User: The target is a putative response regulator receiver (CheY-like protein) from Rhizobium radiobacter.

Target sequence: MRNERHLPKKILIVEDEWLLASELARHVKGAGYEVVGPVPTTADAAERIDDDPPDAAILDVQLDGETTFSLAADLSVLGIPFFFLTGHTEKDYPQLEGRVILSKPAEVSQVLQTLANLVGDH

Starting minibinder: SERKERIARMVRLIVSIAESIGLSSSSEYYEDWIEEVKRLLGEEYGFSDEEIKEIARALVRYFRRVAGKSDEEEKREILEEVLEEIGEEL

A model of the two together, with the target as the first chain:
Amino acid sequence: MRNERHLPKKILIVEDEWLLASELARHVKGAGYEVVGPVPTTADAAERIDDDPPDAAILDVQLDGETTFSLAADLSVLGIPFFFLTGHTEKDYPQLEGRVILSKPAEVSQVLQTLANLVGDH
Amino acid sequence: SERKERIARMVRLIVSIAESIGLSSSSEYYEDWIEEVKRLLGEEYGFSDEEIKEIARALVRYFRRVAGKSDEEEKREILEEVLEEIGEEL
Repeated sequence: MRNERHLPKKILIVEDEWLLASELARHVKGAGYEVVGPVPTTADAAERIDDDPPDAAILDVQLDGETTFSLAADLSVLGIPFFFLTGHTEKDYPQLEGRVILSKPAEVSQVLQTLANLVGDH
Repeated sequence: SERKERIARMVRLIVSIAESIGLSSSSEYYEDWIEEVKRLLGEEYGFSDEEIKEIARALVRYFRRVAGKSDEEEKREILEEVLEEIGEEL
């Protein structure tokens, strides 16, 4: 290999609230990652995954008119690590049981630590 | 190639089994079922980790595209489209 520089890890962000999505993307990029998206729907997320699989994903649970649980199952099957950034709990959604969850509101440091744990362990 | 053909044959077999048992991306056991398939592919059929990833990509793409569809001819056409796409990406 003539070039030994490592490419930045690619992080997919699935979030339909534009201001939050923009802030997450800014902080994630600032930490040295490449951001895929952000995208507001599971259909848009699926297209990005098909075209260029990310190294990890950050998912909101509830989008406009849908949840991300089917997308999460696909990511798991594809071996793409992810966590939920959500205001919901296992009491609200049993599908959160056993998943990595970070509660909203979350500090940037918590988001970045969670990402580092996901991509550094693979 | 021989590798591409082996992957395609296995994807067709897995899809055929899934259809016979009524599995879809909305099934409660979807994730667990595919994880078991991936384990068998490595342990019993000798597929490499990279080949298993390609098979998983094909399966995820297929089940997403056929979601909500019941026409068997349409689903077969979707499967062949997915296999062509995956083969070109390999």

Every structure and binding outcome here comes from computation, not from experiment.

The first variant carries Y30H, E35I, R57M and V60H. Binder Y30 hydrogen-bonds to target D74, E35 grazes target S76 and V77, R57 rests on target L78, and V60 sits against target D74, V77 and L78. Is this bad news for predicted binding?

Model: Yes, predicted binding suffers badly, and the starting design stays the parent. No reliable bound arrangement emerges. Histidine may be too bulky and polar for V60's place, though the other replacements could share the blame.

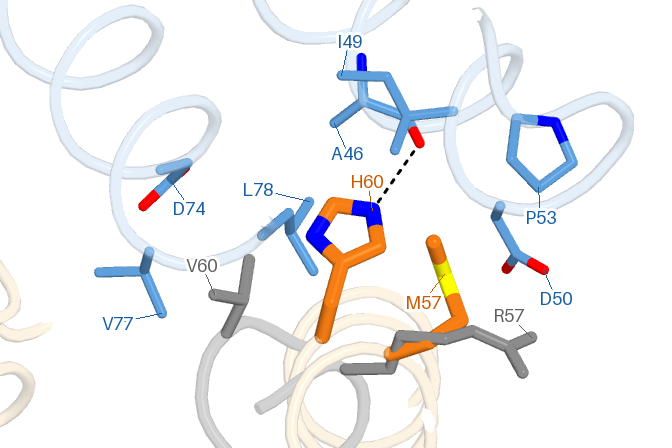
Binder V60H and R57M near target D74, V77 and L78, with old side chains gray, new ones orange and target residues blue. These views use one predicted model apiece and draw its polar contacts as dashes; a bond that most other predictions lack is treated as absent in the text.

User: Take K38L, A56P, R61K and R64F. K38 hydrogen-bonds to the backbone of target V77, and A56 brushes target V77 and L78. Both arginines form salt bridges with target D50, and R64 also lies against target A46. Is this variant predicted to bind more tightly than the parent?

Model: No; modelled binding is far weaker, with no dependable placement. Leucine and phenylalanine cannot supply the old polar contacts, and proline probably distorts binder helix 3.

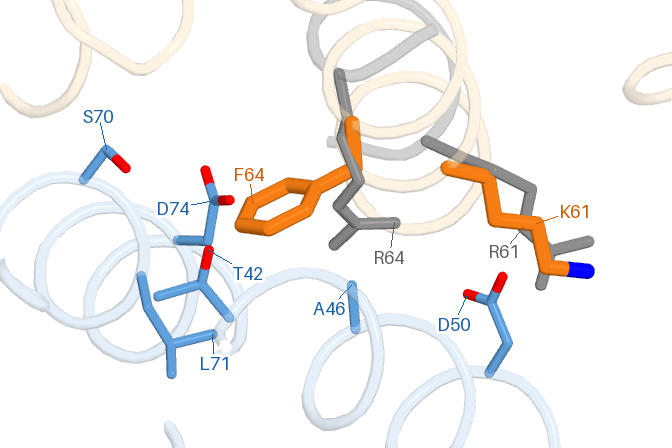
Binder R64F and R61K near target A46, D50 and D74.

User: Would you expect E35P, K38Y, V60P and R61K to loosen the hold? E35, K38 and V60 all meet target V77, E35 only lightly, while R61 pairs with target D50.

Model: Yes, the predicted hold loosens greatly, and the binder's position is uncertain. Proline lacks the backbone NH that a helix needs for hydrogen bonding, so placing it in both contacting helices plausibly deforms the binding face.

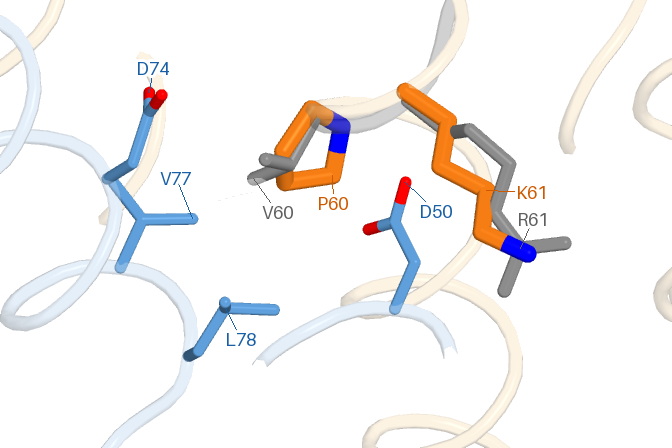
Binder V60P and R61K, overlaid on the parent's pose, near target D50, D74, V77 and L78.

User: Consider E2N, S26V, E54Y and A56V. Of the old residues, only A56 keeps any contact, skimming target V77 and L78 from helix 3. Is modelled binding preserved, improved or reduced?

Model: Improved, the prediction says, and this becomes the parent. V56 nestles against target V77 and L78. Binder E31 gains contact with target V77 as V60 loses it, and binder R65 forms a salt bridge with target D50. Valine probably fills out this hydrophobic patch better than alanine, although its contribution is not isolated.

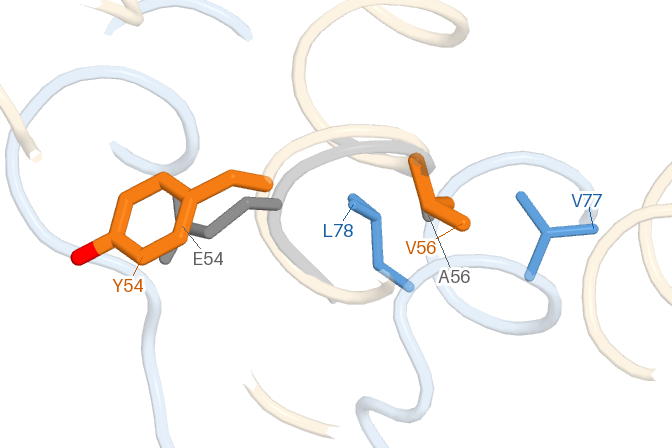
Binder A56V and E54Y with target V77 and L78.

User: Would R9E, I14V, S25L and E36A disrupt computed binding? S25 in helix 2 just reaches target S70, and the rest have no lasting target contact.

Model: No, they enhance predicted binding, and all four carry forward into the new parent. None of the new side chains steadily touches the target. Elsewhere, binder Y30 now leans on target D74 and R64 adds a salt bridge to it, while E31 loses its packing against target S76. The benefit may be indirect; the contacts don't show which replacement causes it.

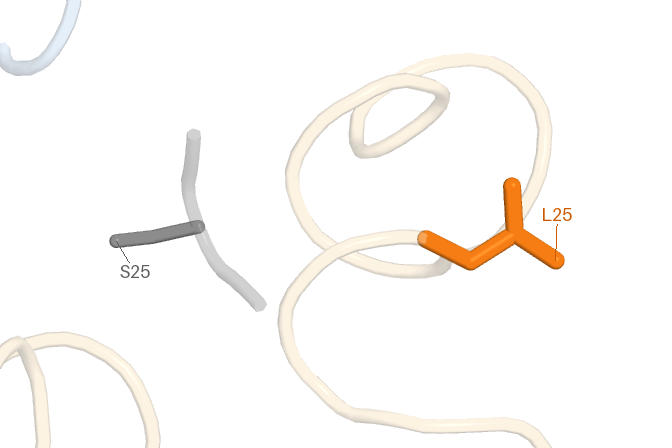
Binder S25L, with the old binder overlaid on the new pose and no target residue near enough to draw.

User: Are Y30F, I34L, E35N and R64H bad news for predicted binding? Y30 contacts target A73 and D74, I34 rests on target V77, E35 grazes target S76 and V77, and R64 bridges target D50 and D74.

Model: Yes, computed binding suffers heavily, leaving no trustworthy contacts. Phenylalanine lacks tyrosine's hydroxyl, and histidine is shorter than arginine and mostly neutral, so the grip on the target's aspartates likely weakens.

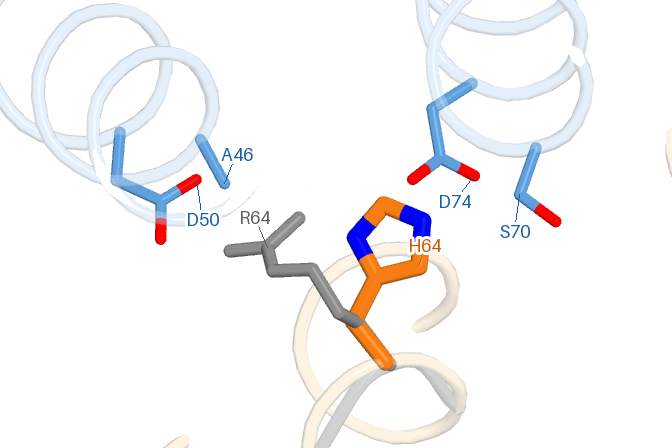
Binder R64H, superimposed on the parent's pose, near target A46, D50 and D74.

User: What about E31Q, I34K, E35P and R64Y? E31 hydrogen-bonds to target S76 and pairs with target R99. I34 and, faintly, E35 touch target V77, while R64 spans target D50 and D74. Is modelled binding tighter than the parent's?

Model: No; it is predicted to be much weaker, without a settled complex. Plausible causes include lost salt bridges, a proline in helix 2 and a charge beside the target's hydrophobic V77.

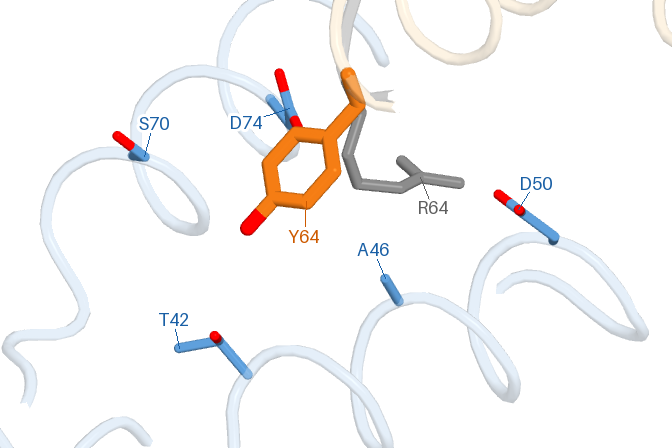
Binder R64Y, laid over the parent's pose, near target A46, D50 and D74.

User: Would you expect Y30N, I34L, V56I and R64Y to loosen the hold? Y30 and R64 share target D74, while I34 and V56 share target V77.

Model: Yes, the modelled hold loosens sharply, and the new contacts can't be trusted. I34L and V56I keep their hydrophobic character, so suspicion falls more on losing the ring at 30 and the charge at 64, though altered shape could matter too.

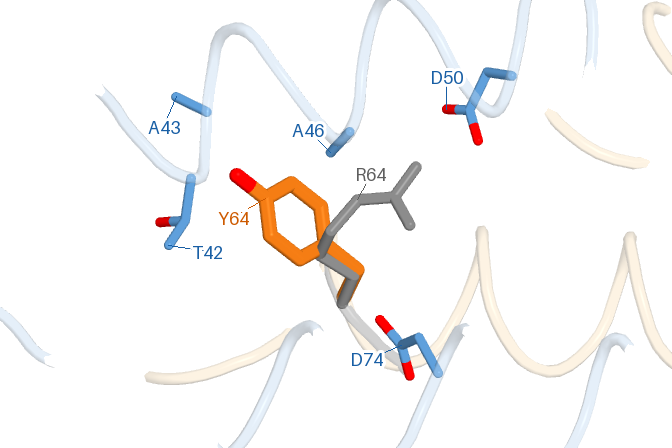
Binder R64Y, placed on the parent's pose, near target A43, A46, D50 and D74.

User: Is computed binding preserved, improved or reduced following A18G, E28K, E35N and D49E? E35 brushes target S76 and V77; the others make no stable target contact.

Model: Preserved, by prediction, and the parent stays as it is. N35 lightly touches target V77, and the rest still lack steady contacts. These positions seem peripheral, which suggests E35N is not the main problem in the variant with R64H.

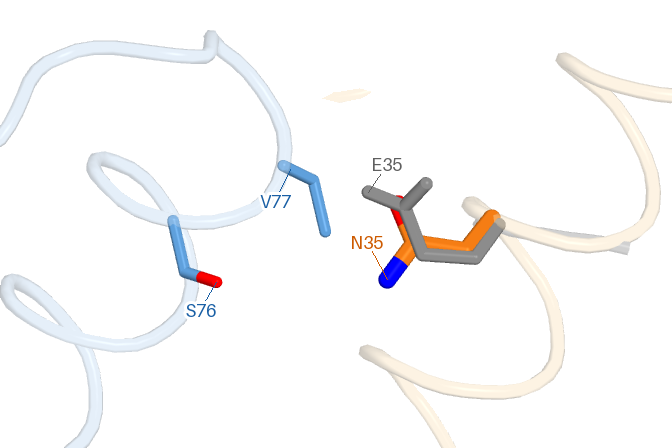
Binder E35N beside target S76 and V77.

User: Would I7V, V14F, Y30F and E31L disrupt modelled binding? I7 and V14, in helix 1, lie outside the interface. Y30 hydrogen-bonds to target D74, and E31 engages target A73, S76, V77 and R99.

Model: Yes, predicted binding is severely disrupted, with no clear way to dock. Neither F30 nor L31 can make the old side-chain hydrogen bonds, which is a likely cause. Bulky F14 might also disturb the binder's own fold.

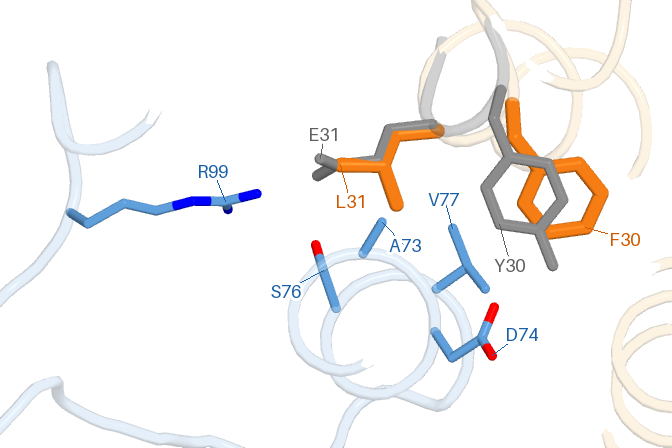
Binder E31L and Y30F, overlaid on the parent's pose, near target D74, S76 and R99.

User: Take K38H, R57Y, V60I and R65Y. K38 reaches the backbone of target V77, R57 skims target P53 and L78, V60 presses on target D74 and L78, and R65 pairs with target D50. Is this variant expected to bind more tightly?

Model: No; computed binding is far weaker and the geometry unreliable. Histidine may fall short of the target backbone, tyrosine cannot replace R65's charge, and the larger residues at 57 and 60 may crowd the interface.

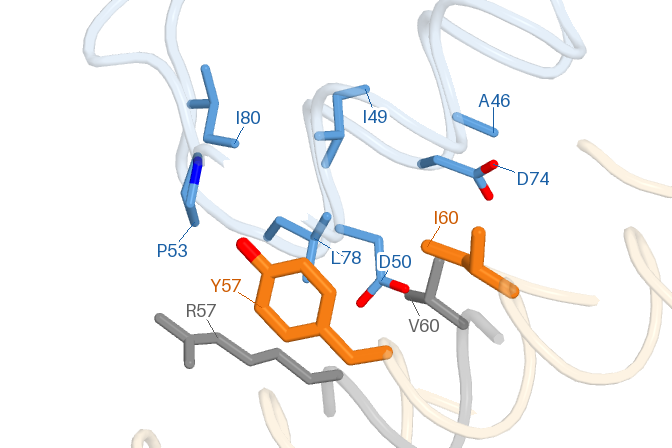
Binder R57Y and V60I near target P53, D74 and L78.

User: Would you expect E31V, R57D, R64S and R65Q to loosen the hold? E31 pairs with target R99, R57 grazes target P53 and L78, and R64 and R65 both pair with target D50.

Model: Yes, it is expected to loosen drastically, with no convincing bound structure. The salt-bridging charges at 31, 64 and 65 disappear, and D57 adds negative charge facing an acidic target surface, probably spoiling the charge match.

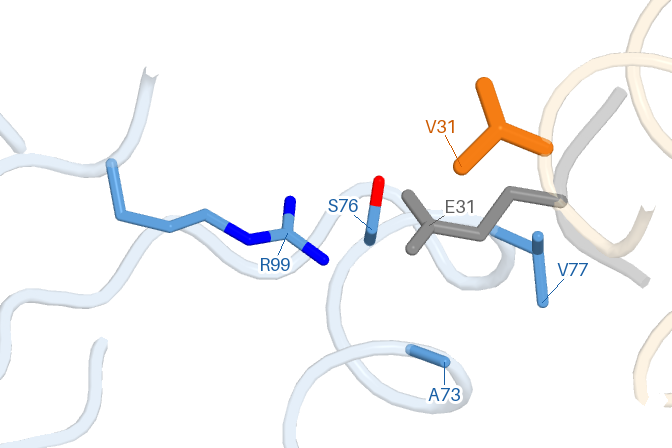
Binder E31V, superimposed on the parent's pose, near target A73, S76, V77 and R99.

User: Consider V14F, E35D, V56K and R61K. V14 has no steady target partner, while V56 and, lightly, E35 touch target V77. R61 holds target D50 by both side chain and backbone. Is modelled binding preserved, improved or reduced?

Model: Greatly reduced in the prediction, and the placement is doubtful. K56 would bring charge to a hydrophobic patch. K61 stays positive but may not reproduce the hydrogen bonding of arginine's broad guanidinium group.

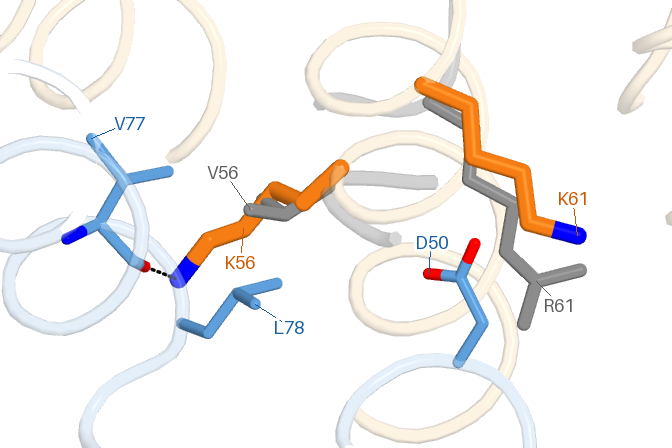
Binder V56K and R61K near target D50, V77 and L78.

User: Would Y30R, V56I, R61H and R64M disrupt predicted binding? Y30 lies against target A73 and D74, V56 against target V77, and both arginines pair with target D50, R64 also with target D74.

Model: Yes, modelled binding is badly disrupted, and no firm contacts can be read. Histidine and methionine are poor partners for aspartate, and a new arginine at 30 apparently does not compensate.

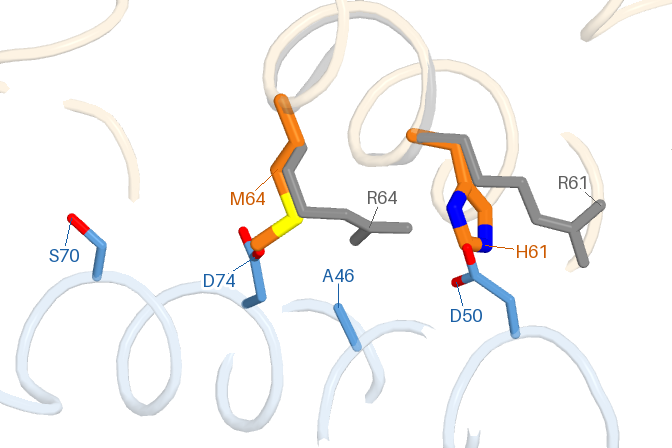
Binder R64M and R61H, laid over the parent's pose, near target A46, D50 and D74.

User: Are V56A, R57E, R64K and E89R bad news? V56 rests on target V77, R57 brushes target P53 and L78, R64 bridges target D50 and D74, and E89 in helix 4 just reaches target D50.

Model: Yes, predicted binding suffers greatly, with the docking unresolved. Returning to alanine probably gives up hydrophobic contact, lysine may not span the aspartates, and E57 may be repelled by the acidic surface.

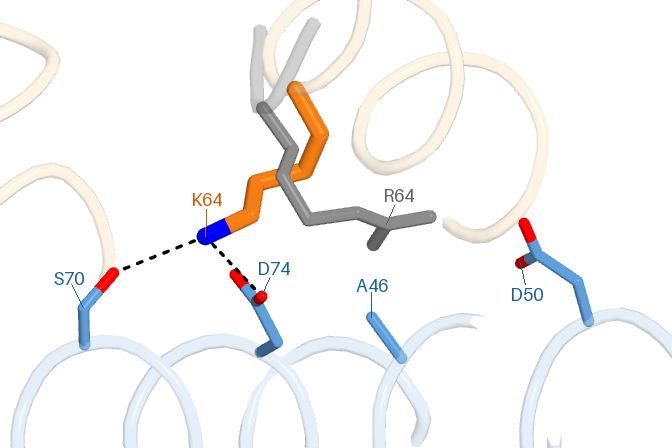
Binder R64K near target A46, D50 and D74.

User: Is a variant with E35Q, R57E, R61K and R64K predicted to bind more tightly than the parent? E35 skims target S76 and V77, and R57 skims target P53 and L78. R61 and R64 grip target D50, with R64 also reaching target D74.

Model: No; expected binding is much weaker, without a credible bound arrangement. The lysines keep their positions positive, hinting that arginine's reach and shape matter, but the charge reversal at 57 could also be responsible.

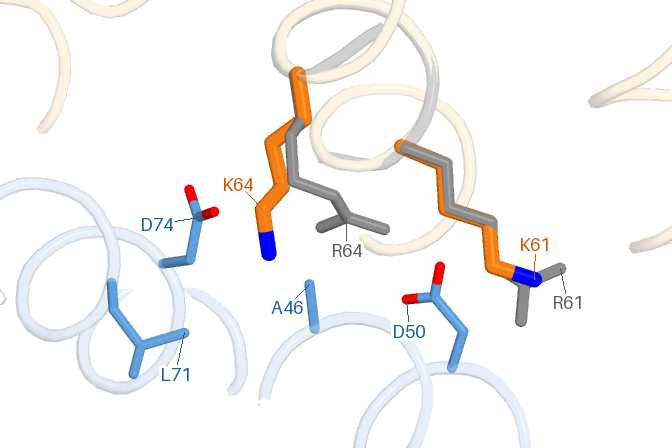
Binder R64K and R61K, placed on the parent's pose, near target A46, D50 and D74.

User: Which design comes out best, and what does this target want?

Model: The best combines E2N, S26V, E54Y and A56V with R9E, I14V, S25L and E36A. Its predicted binding is far better than the starting design's, and its interface is modelled with confidence.

Final sequence: SNRKERIAEMVRLVVSIAESIGLSLVSEYYEDWIEAVKRLLGEEYGFSDEEIKYIVRALVRYFRRVAGKSDEEEKREILEEVLEEIGEEL

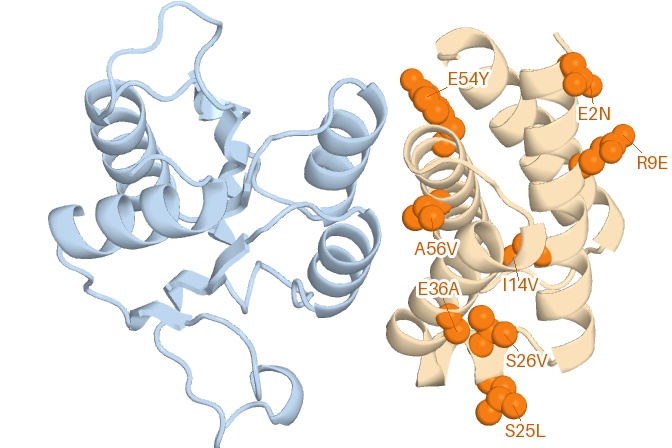
The final complex, with the target pale blue, the binder pale orange and side chains that differ from the start as orange spheres.

The predictions favor arginines at binder positions 61, 64 and 65 in helix 3, gathered around target D50, with R64 extending to target D74. In helix 2, they favor tyrosine at 30 for target A73 and D74, glutamate at 31 for target S76 and R99, and lysine at 38 for the backbone of target V77. The target's V77 and L78 patch suits compact hydrophobic side chains: binder I34, V56 and V60.

Because replacements come in groups, each preference is an inference. The predicted gains keep the existing polar partners while modestly enlarging position 56 or changing residues outside the main interface. The predictions disfavor variants that put proline in the contacting helices, bring charge or bulk to the hydrophobic patch, make position 57 acidic, or replace the polar partners, even with lysine for arginine.